# Fitting a nanobody to a Frankia acyl carrier protein

A serine at the start of a helix, just after a tryptophan and an aspartate, was the landmark of this site on an acyl carrier protein from Frankia. In this protein family, a conserved serine holds the cofactor that carries growing acyl chains. All structures and outcomes here were computed, with each effect judged from a model of the interface and none measured.

Target: MNTVDDLMTIIRDEIGLPVTSADAQLPLTDVVGWDSVHLLALCVILERETAQPISLPEVLEASTLQEIFDVAVGAERA

Starting nanobody: QVQLQESGGGLVQAGGSLRLSCAGSGRTDGIETMAWFRQAPGKEREFVSSIRMSDGLAVYRDSVKGRFTIARDNAANAVYLQMNSLKPEDTAVYYCAALAGPTDDVYWGQGTQVTVSS

Residues are numbered sequentially along each chain, without an antibody numbering scheme.

The serine was target S36, preceded by W34 and D35 and followed by V37, H38, L40 and A41. The starting nanobody met this helix with framework residues F37, F47 and W108 as well as its CDR loops, and also reached target D13 through L17. Each variant was built on the incumbent, the best design up to that point, and compared with it.

## L57K

L57K came out far behind in the prediction. In CDR2, L57 had only grazed target G33, and with lysine the model could not place the binder reliably. So faint a contact did not explain so large a loss.

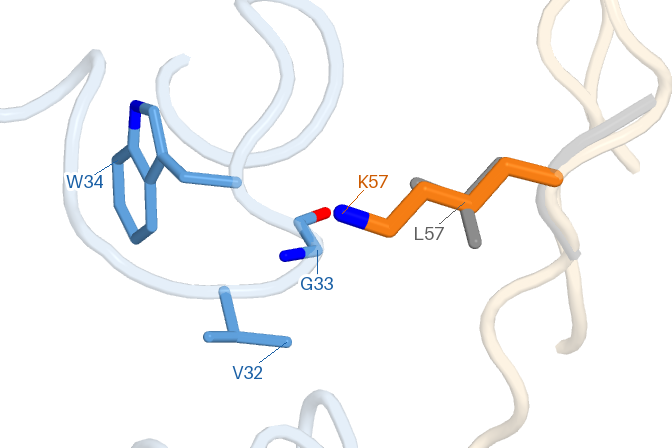
L57K overlaid on the earlier pose near target V32, G33 and W34, with the old side chain gray, the new one orange and target residues blue. Dashes in these pictures mark polar contacts in a single prediction; the description keeps to bonds found in a majority of the models.

## T33Y+R52H

With T33Y+R52H, predicted affinity decreased sharply. T33 in CDR1 had hydrogen-bonded to target D35 and rested against V37, while R52 in CDR2 lay at the fringe of target W34 and D35. No dependable complex emerged. Tyrosine may have been too long for threonine's role, but the histidine could also have been responsible.

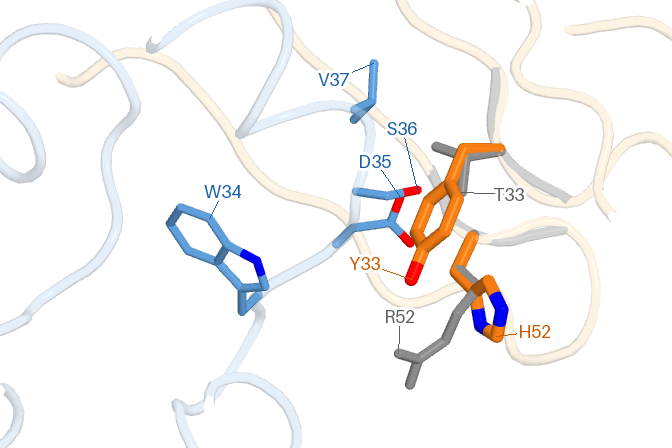
T33Y+R52H overlaid on the earlier pose beside target W34 through V37.

## A35Y+V59T

A35Y+V59T was expected to hurt badly, and its binding mode was uncertain. Binder A35 in CDR1 had just reached target V37, and V59 in CDR2 had nestled against target I15, L17 and H38. A large ring might have crowded the first spot, or a hydroxyl might have suited the mostly greasy second one poorly.

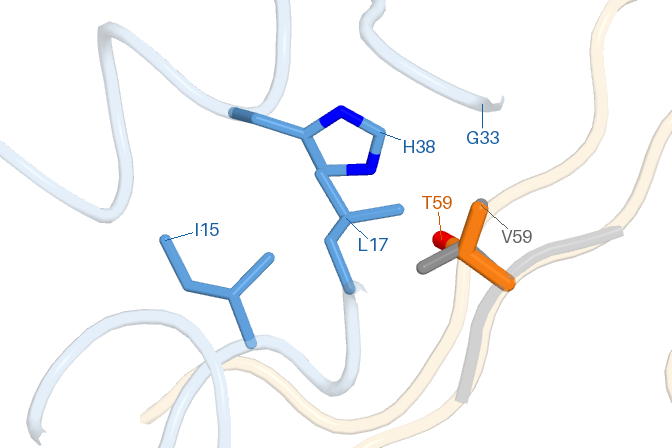
V59T overlaid on the earlier pose among target I15, L17 and H38.

## T33N+T103Y

T33N+T103Y was a better predicted binder and became the incumbent. Asparagine kept threonine's hydrogen bond to target D35 and its contact with V37. In CDR3, T103 had lacked a steady partner, whereas tyrosine reached target L60. That added surface was a plausible source of the gain, though the changes came together. The variant also brought binder D62 near the like charge of target D13.

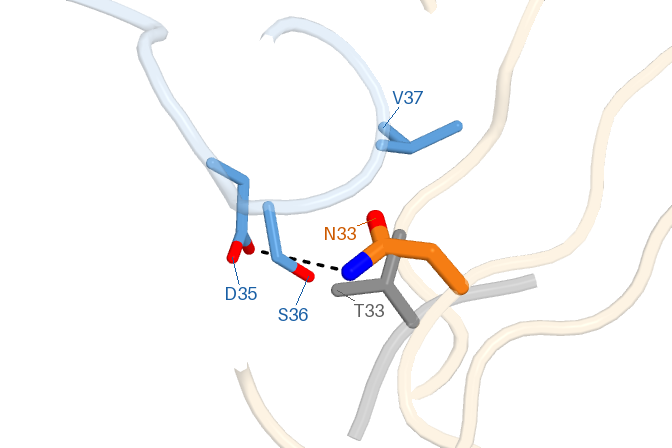
T33N beside target D35, S36 and V37.

## Y103N+V106L

Y103N+V106L was predicted to destabilize the complex. Asparagine gave up the tyrosine's contact with target L60, while leucine at CDR3 position 106 touched target L40 as valine had. Binder N33 also lost target V37, and binder F37 lost L40. The result fitted a useful role for the ring, without clearing the leucine.

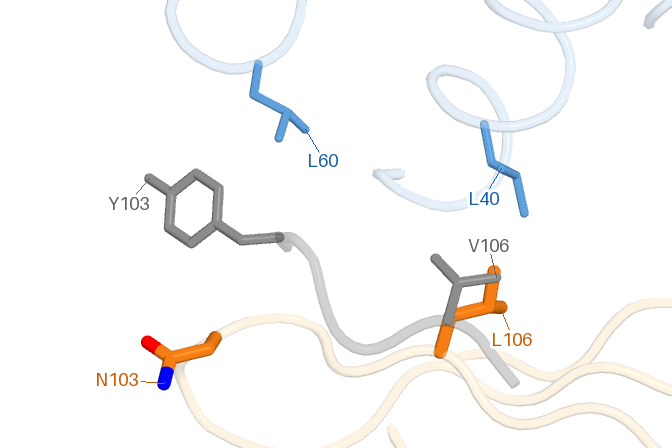
Y103N+V106L with target L40 and L60.

## E32Y+L99T

Predicted affinity increased with E32Y+L99T, and both changes were carried forward. E32 in CDR1 had held a negative charge close to target D35, and tyrosine replaced that likely repulsion with a neutral contact. In CDR3, L99 had leaned on target S36 and V37, whereas threonine hydrogen-bonded to D35. Both changes thus appeared to accommodate the same aspartate.

Elsewhere, binder A35 settled against target V37, E44 met target V44, and the Y103 backbone bonded to target S36. Some contacts with target I15, V37 and L40 fell away.

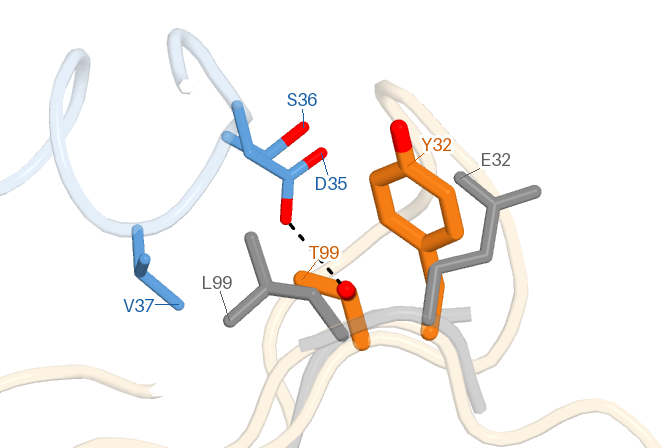
E32Y+L99T near target D35, S36 and V37, with the old binder overlaid on the new pose.

## G101L+D104R

G101L+D104R was a far poorer predicted binder. In CDR3, G101 had skimmed target D35, and the backbone of D104 had bonded to target S36. The model found no convincing placement afterward. Losing glycine's flexibility or reversing the charge could have disturbed the loop.

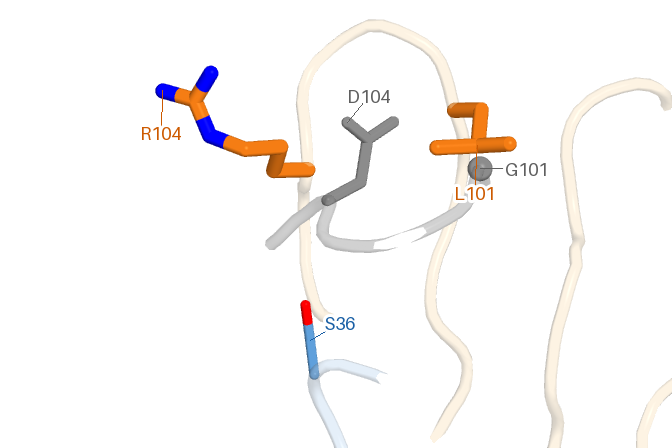
G101L+D104R overlaid on the earlier pose near target S36.

## Y103H

Y103H alone was expected to hurt greatly. By then the tyrosine lay against target T29, W34 and D35, hydrogen-bonded to the W34 backbone, and used its own backbone to bond with D35 and S36. Histidine kept no steady contact, and the binder shifted. A smaller, more polar ring apparently could not hold this part of CDR3 in place.

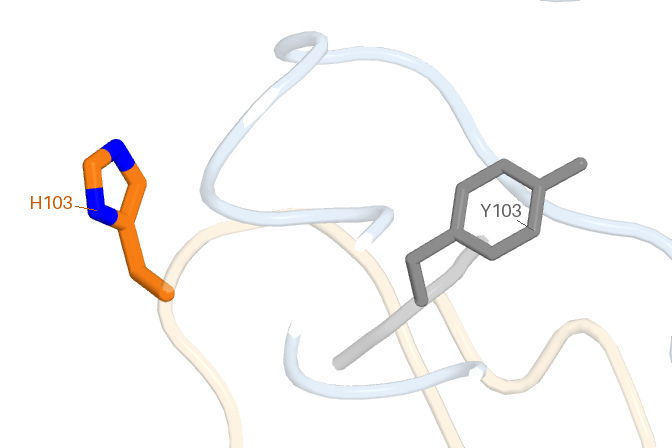
Y103H with the old binder overlaid on the new pose and no target residue close enough to draw.

## S50G+V106F

S50G+V106F fell far behind in the prediction, with no trustworthy docking. S50 in CDR2 had hydrogen-bonded to target H38, and V106 had fitted against target S36, V37 and L40. Glycine removed the bonding hydroxyl, and phenylalanine may have overfilled the valine's space. Either could account for the loss.

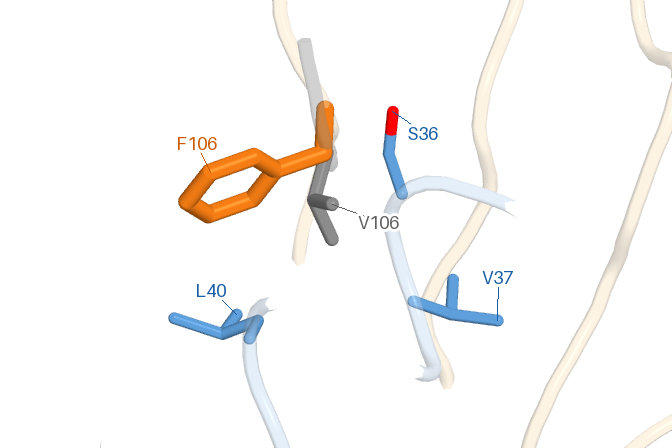
V106F overlaid on the earlier pose against target S36, V37 and L40.

## T99V+Y103E

Predicted affinity dropped steeply with T99V+Y103E. Valine, shaped like threonine but lacking its hydroxyl, touched target V37 instead of bonding to D35. Glutamate kept none of the tyrosine's contacts, perhaps partly because its charge was unwelcome near that aspartate. Binder D104 and V106 also lost target S36, and a new bond to it from Y32 did not compensate.

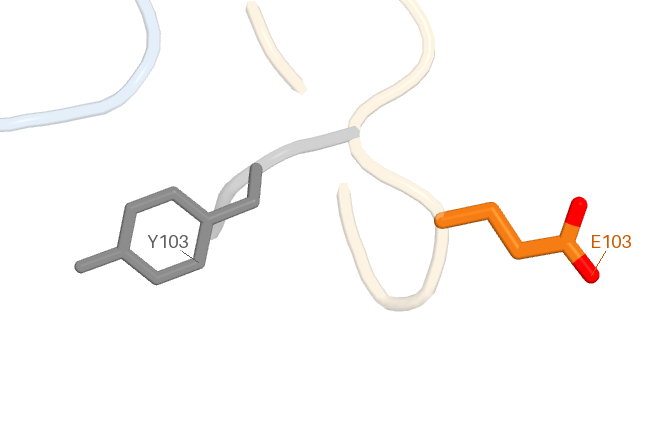
Y103E with the old binder overlaid on the new pose and no target residue within drawing range.

## Y32R+A35I

Y32R+A35I was predicted to destabilize the complex severely. Binder Y32 had rested on target D35 and binder A35 on target V37, and the variant's position could not be pinned down. Arginine would ordinarily suit a neighboring aspartate, so crowding by isoleucine was the likelier suspect, though this pair could not establish that.

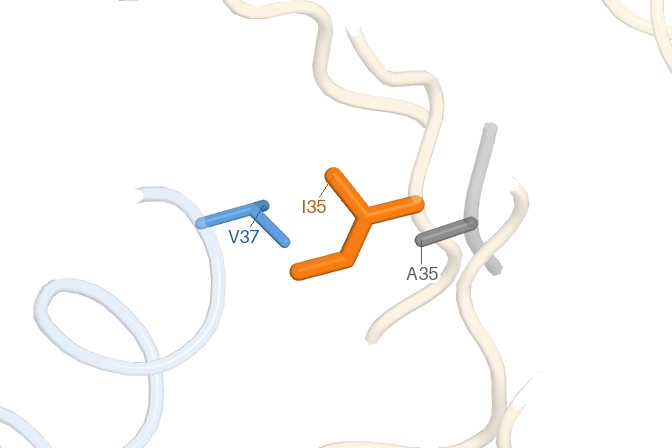
A35I beside target V37.

## N33T

N33T came out ahead in the prediction, so the starting threonine returned to the incumbent. Both side chains touched and hydrogen-bonded to target D35, leaving the gain unexplained by direct contacts. Nearby, T99 moved its hydrogen bond from target D35 to S36, while the Y103 backbone released S36 and binder E44 lost target R48. In hindsight, T103Y probably drove the earlier gain from T33N+T103Y, although the surroundings had since changed.

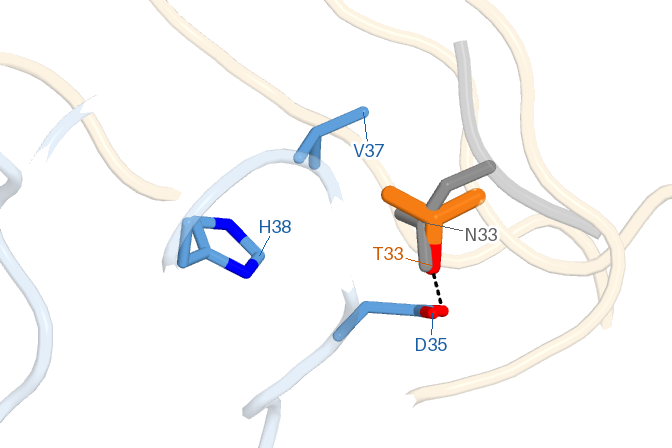
N33T near target D35, V37 and H38.

## A35R+P102F

A35R+P102F was a much poorer predicted binder. Binder A35 had sat against target V37, while P102 in CDR3 had brushed target T29 and W34 through S36. No credible arrangement was found. This fitted the idea that position 35 had little room, but replacing proline could also have reshaped the loop.

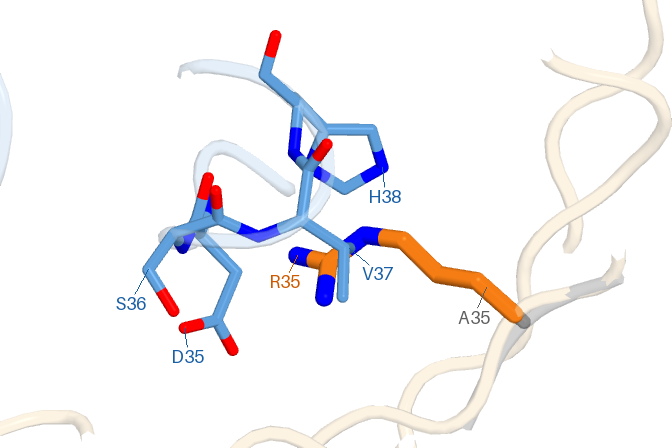
A35R overlaid on the earlier pose beside target D35 through H38.

## Y32R+D104E

Y32R+D104E was predicted to stabilize the complex and took over as the incumbent. Y32 had by then only a marginal contact with target D35. Arginine lay against that aspartate, formed a salt bridge with it and hydrogen-bonded to the backbone of target W34. E104 kept the backbone bond that D104 had made to target S36.

The new contacts pointed to arginine, though it was not tested alone. They also deepened the suspicion on isoleucine in Y32R+A35I, with the caveat that that variant carried N33.

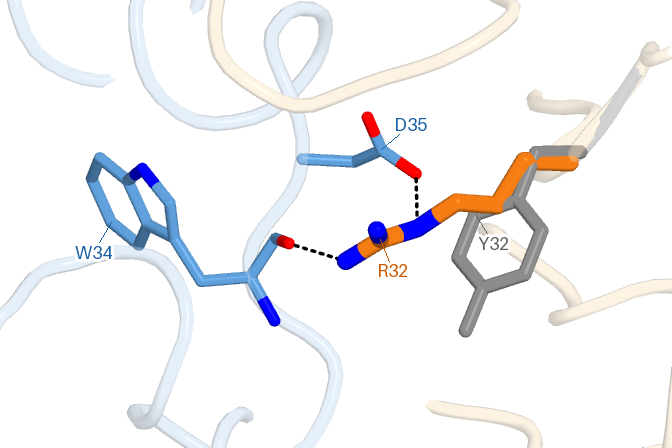
Y32R beside target W34 and D35.

## A100R+E104A

A100R+E104A left predicted affinity about the same, and the incumbent stayed. In CDR3, A100 had lightly touched target D35, and arginine found no steady partner. Alanine at 104 preserved the backbone bond to target S36, and G101 gained a backbone-to-backbone bond with that serine. The acidic side chain at 104 therefore seemed dispensable here.

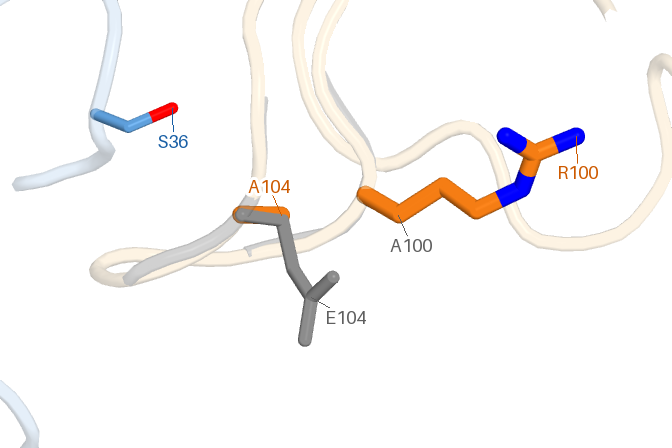
A100R+E104A near target S36.

## G101D+Y103W

G101D+Y103W was expected to hurt substantially. The G101 backbone had bonded to target D35 and S36, but aspartate only grazed S36. Tryptophan lost the tyrosine's contact with target T29, and framework R61 lost its salt bridge to target E14. Replacing glycine may have distorted the loop, and the larger ring offered no evident substitute for tyrosine.

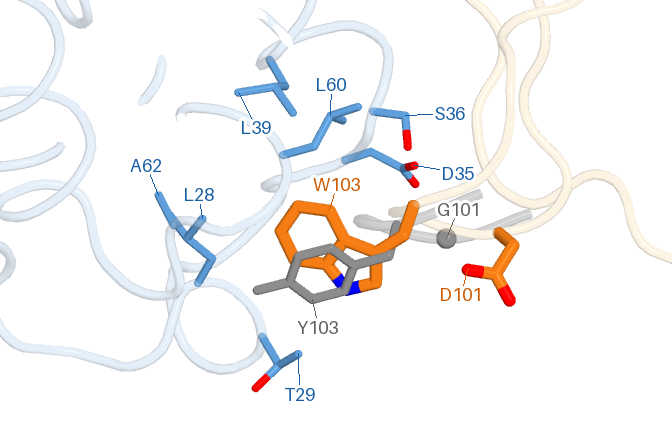
G101D+Y103W among target residues including T29, D35, S36 and L60.

## T99L

T99L, a return to the starting residue, decreased predicted affinity dramatically. Threonine had touched target D35 and V37 and hydrogen-bonded to S36. Leucine contacted S36 and V37 but could not make that bond. The binder shifted, breaking the salt bridge from R32 to target D35 and the contacts of A35 with target V37 and V59 with target G16. This single change showed how much the refined interface preferred threonine, probably for both its size and its hydroxyl.

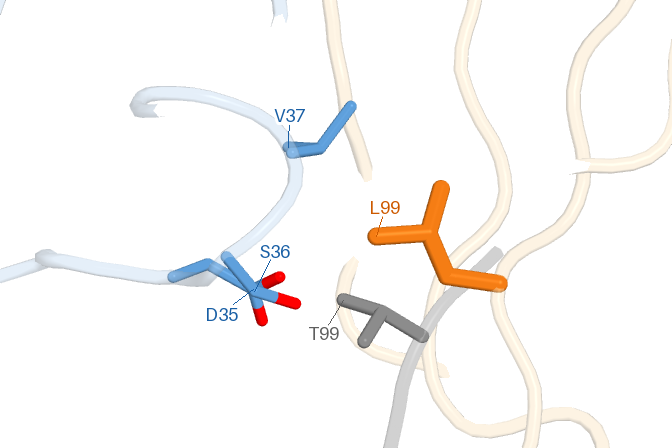
T99L against target D35, S36 and V37.

## L57P+T99V

L57P+T99V trailed far behind in the prediction. Proline lost leucine's faint contact with target V32 and G33. Valine kept target V37 but lost D35 and the bond to S36. The backbone bonds from G101 and E104 vanished too, although E104 now reached S36 with its side chain. The missing hydroxyl again looked important, but proline may also have strained CDR2.

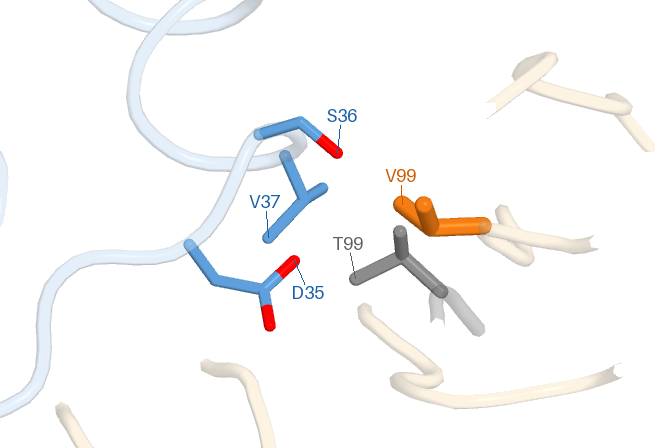
T99V beside target D35, S36 and V37.

## T33V+T99L

T33V+T99L was predicted to be strongly destabilizing, and the model did not settle on a complex. The changes removed the hydroxyls through which T33 bonded to target D35 and T99 to target S36. Since T99L had been very costly alone, the effect of valine remained unknown.

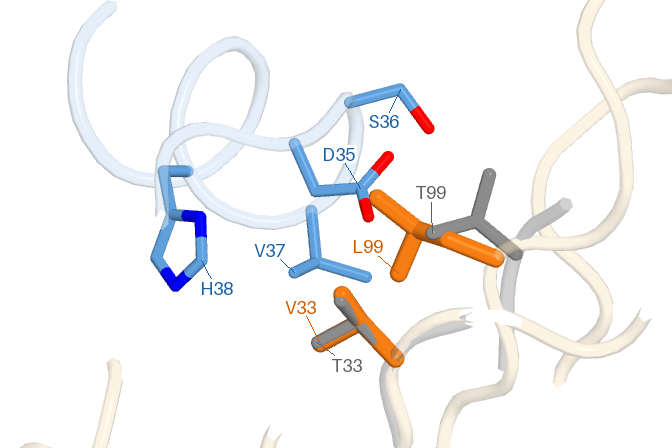
T33V+T99L overlaid on the earlier pose near target D35 through H38.

## The final design

The best design came from the Y32R+D104E variant and differed from the start by E32R+L99T+T103Y+D104E. It was a far better predicted binder than the starting nanobody, with a confidently modelled interface.

Final nanobody: QVQLQESGGGLVQAGGSLRLSCAGSGRTDGIRTMAWFRQAPGKEREFVSSIRMSDGLAVYRDSVKGRFTIARDNAANAVYLQMNSLKPEDTAVYYCAATAGPYEDVYWGQGTQVTVSS

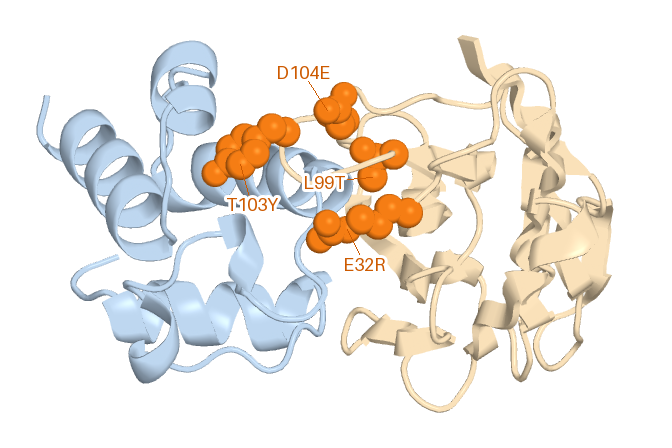
The final complex, with the target pale blue, the binder pale orange and side chains that differ from the start as orange spheres.

## What this target wants

The predictions favored a compact polar network around target D35 and S36. On the binder, that meant a positive side chain at 32, threonines at 33 and 99, and backbone hydrogen bonds from G101 and position 104, whose side chain seemed to matter less. At 103, beside target T29, they favored tyrosine. Histidine fared much worse there, as did variants containing glutamate or tryptophan, and the asparagine variant also lost ground.

Around that network, binder A35, F37, F47 and V106 covered the hydrophobic helix face of target V37, L40 and A41. Binder S50 bonded to target H38, V59 met target G16 and L17, and R61 paired with target E14. Many of these positions were changed only in pairs or not at all, so their preferences were less certain.

The predictions argued against negative side chains near target D35, purely hydrophobic residues at binder 99 and lysine at 57. More tentatively, they disfavored added bulk at binder 35 or 106 and any replacement of G101.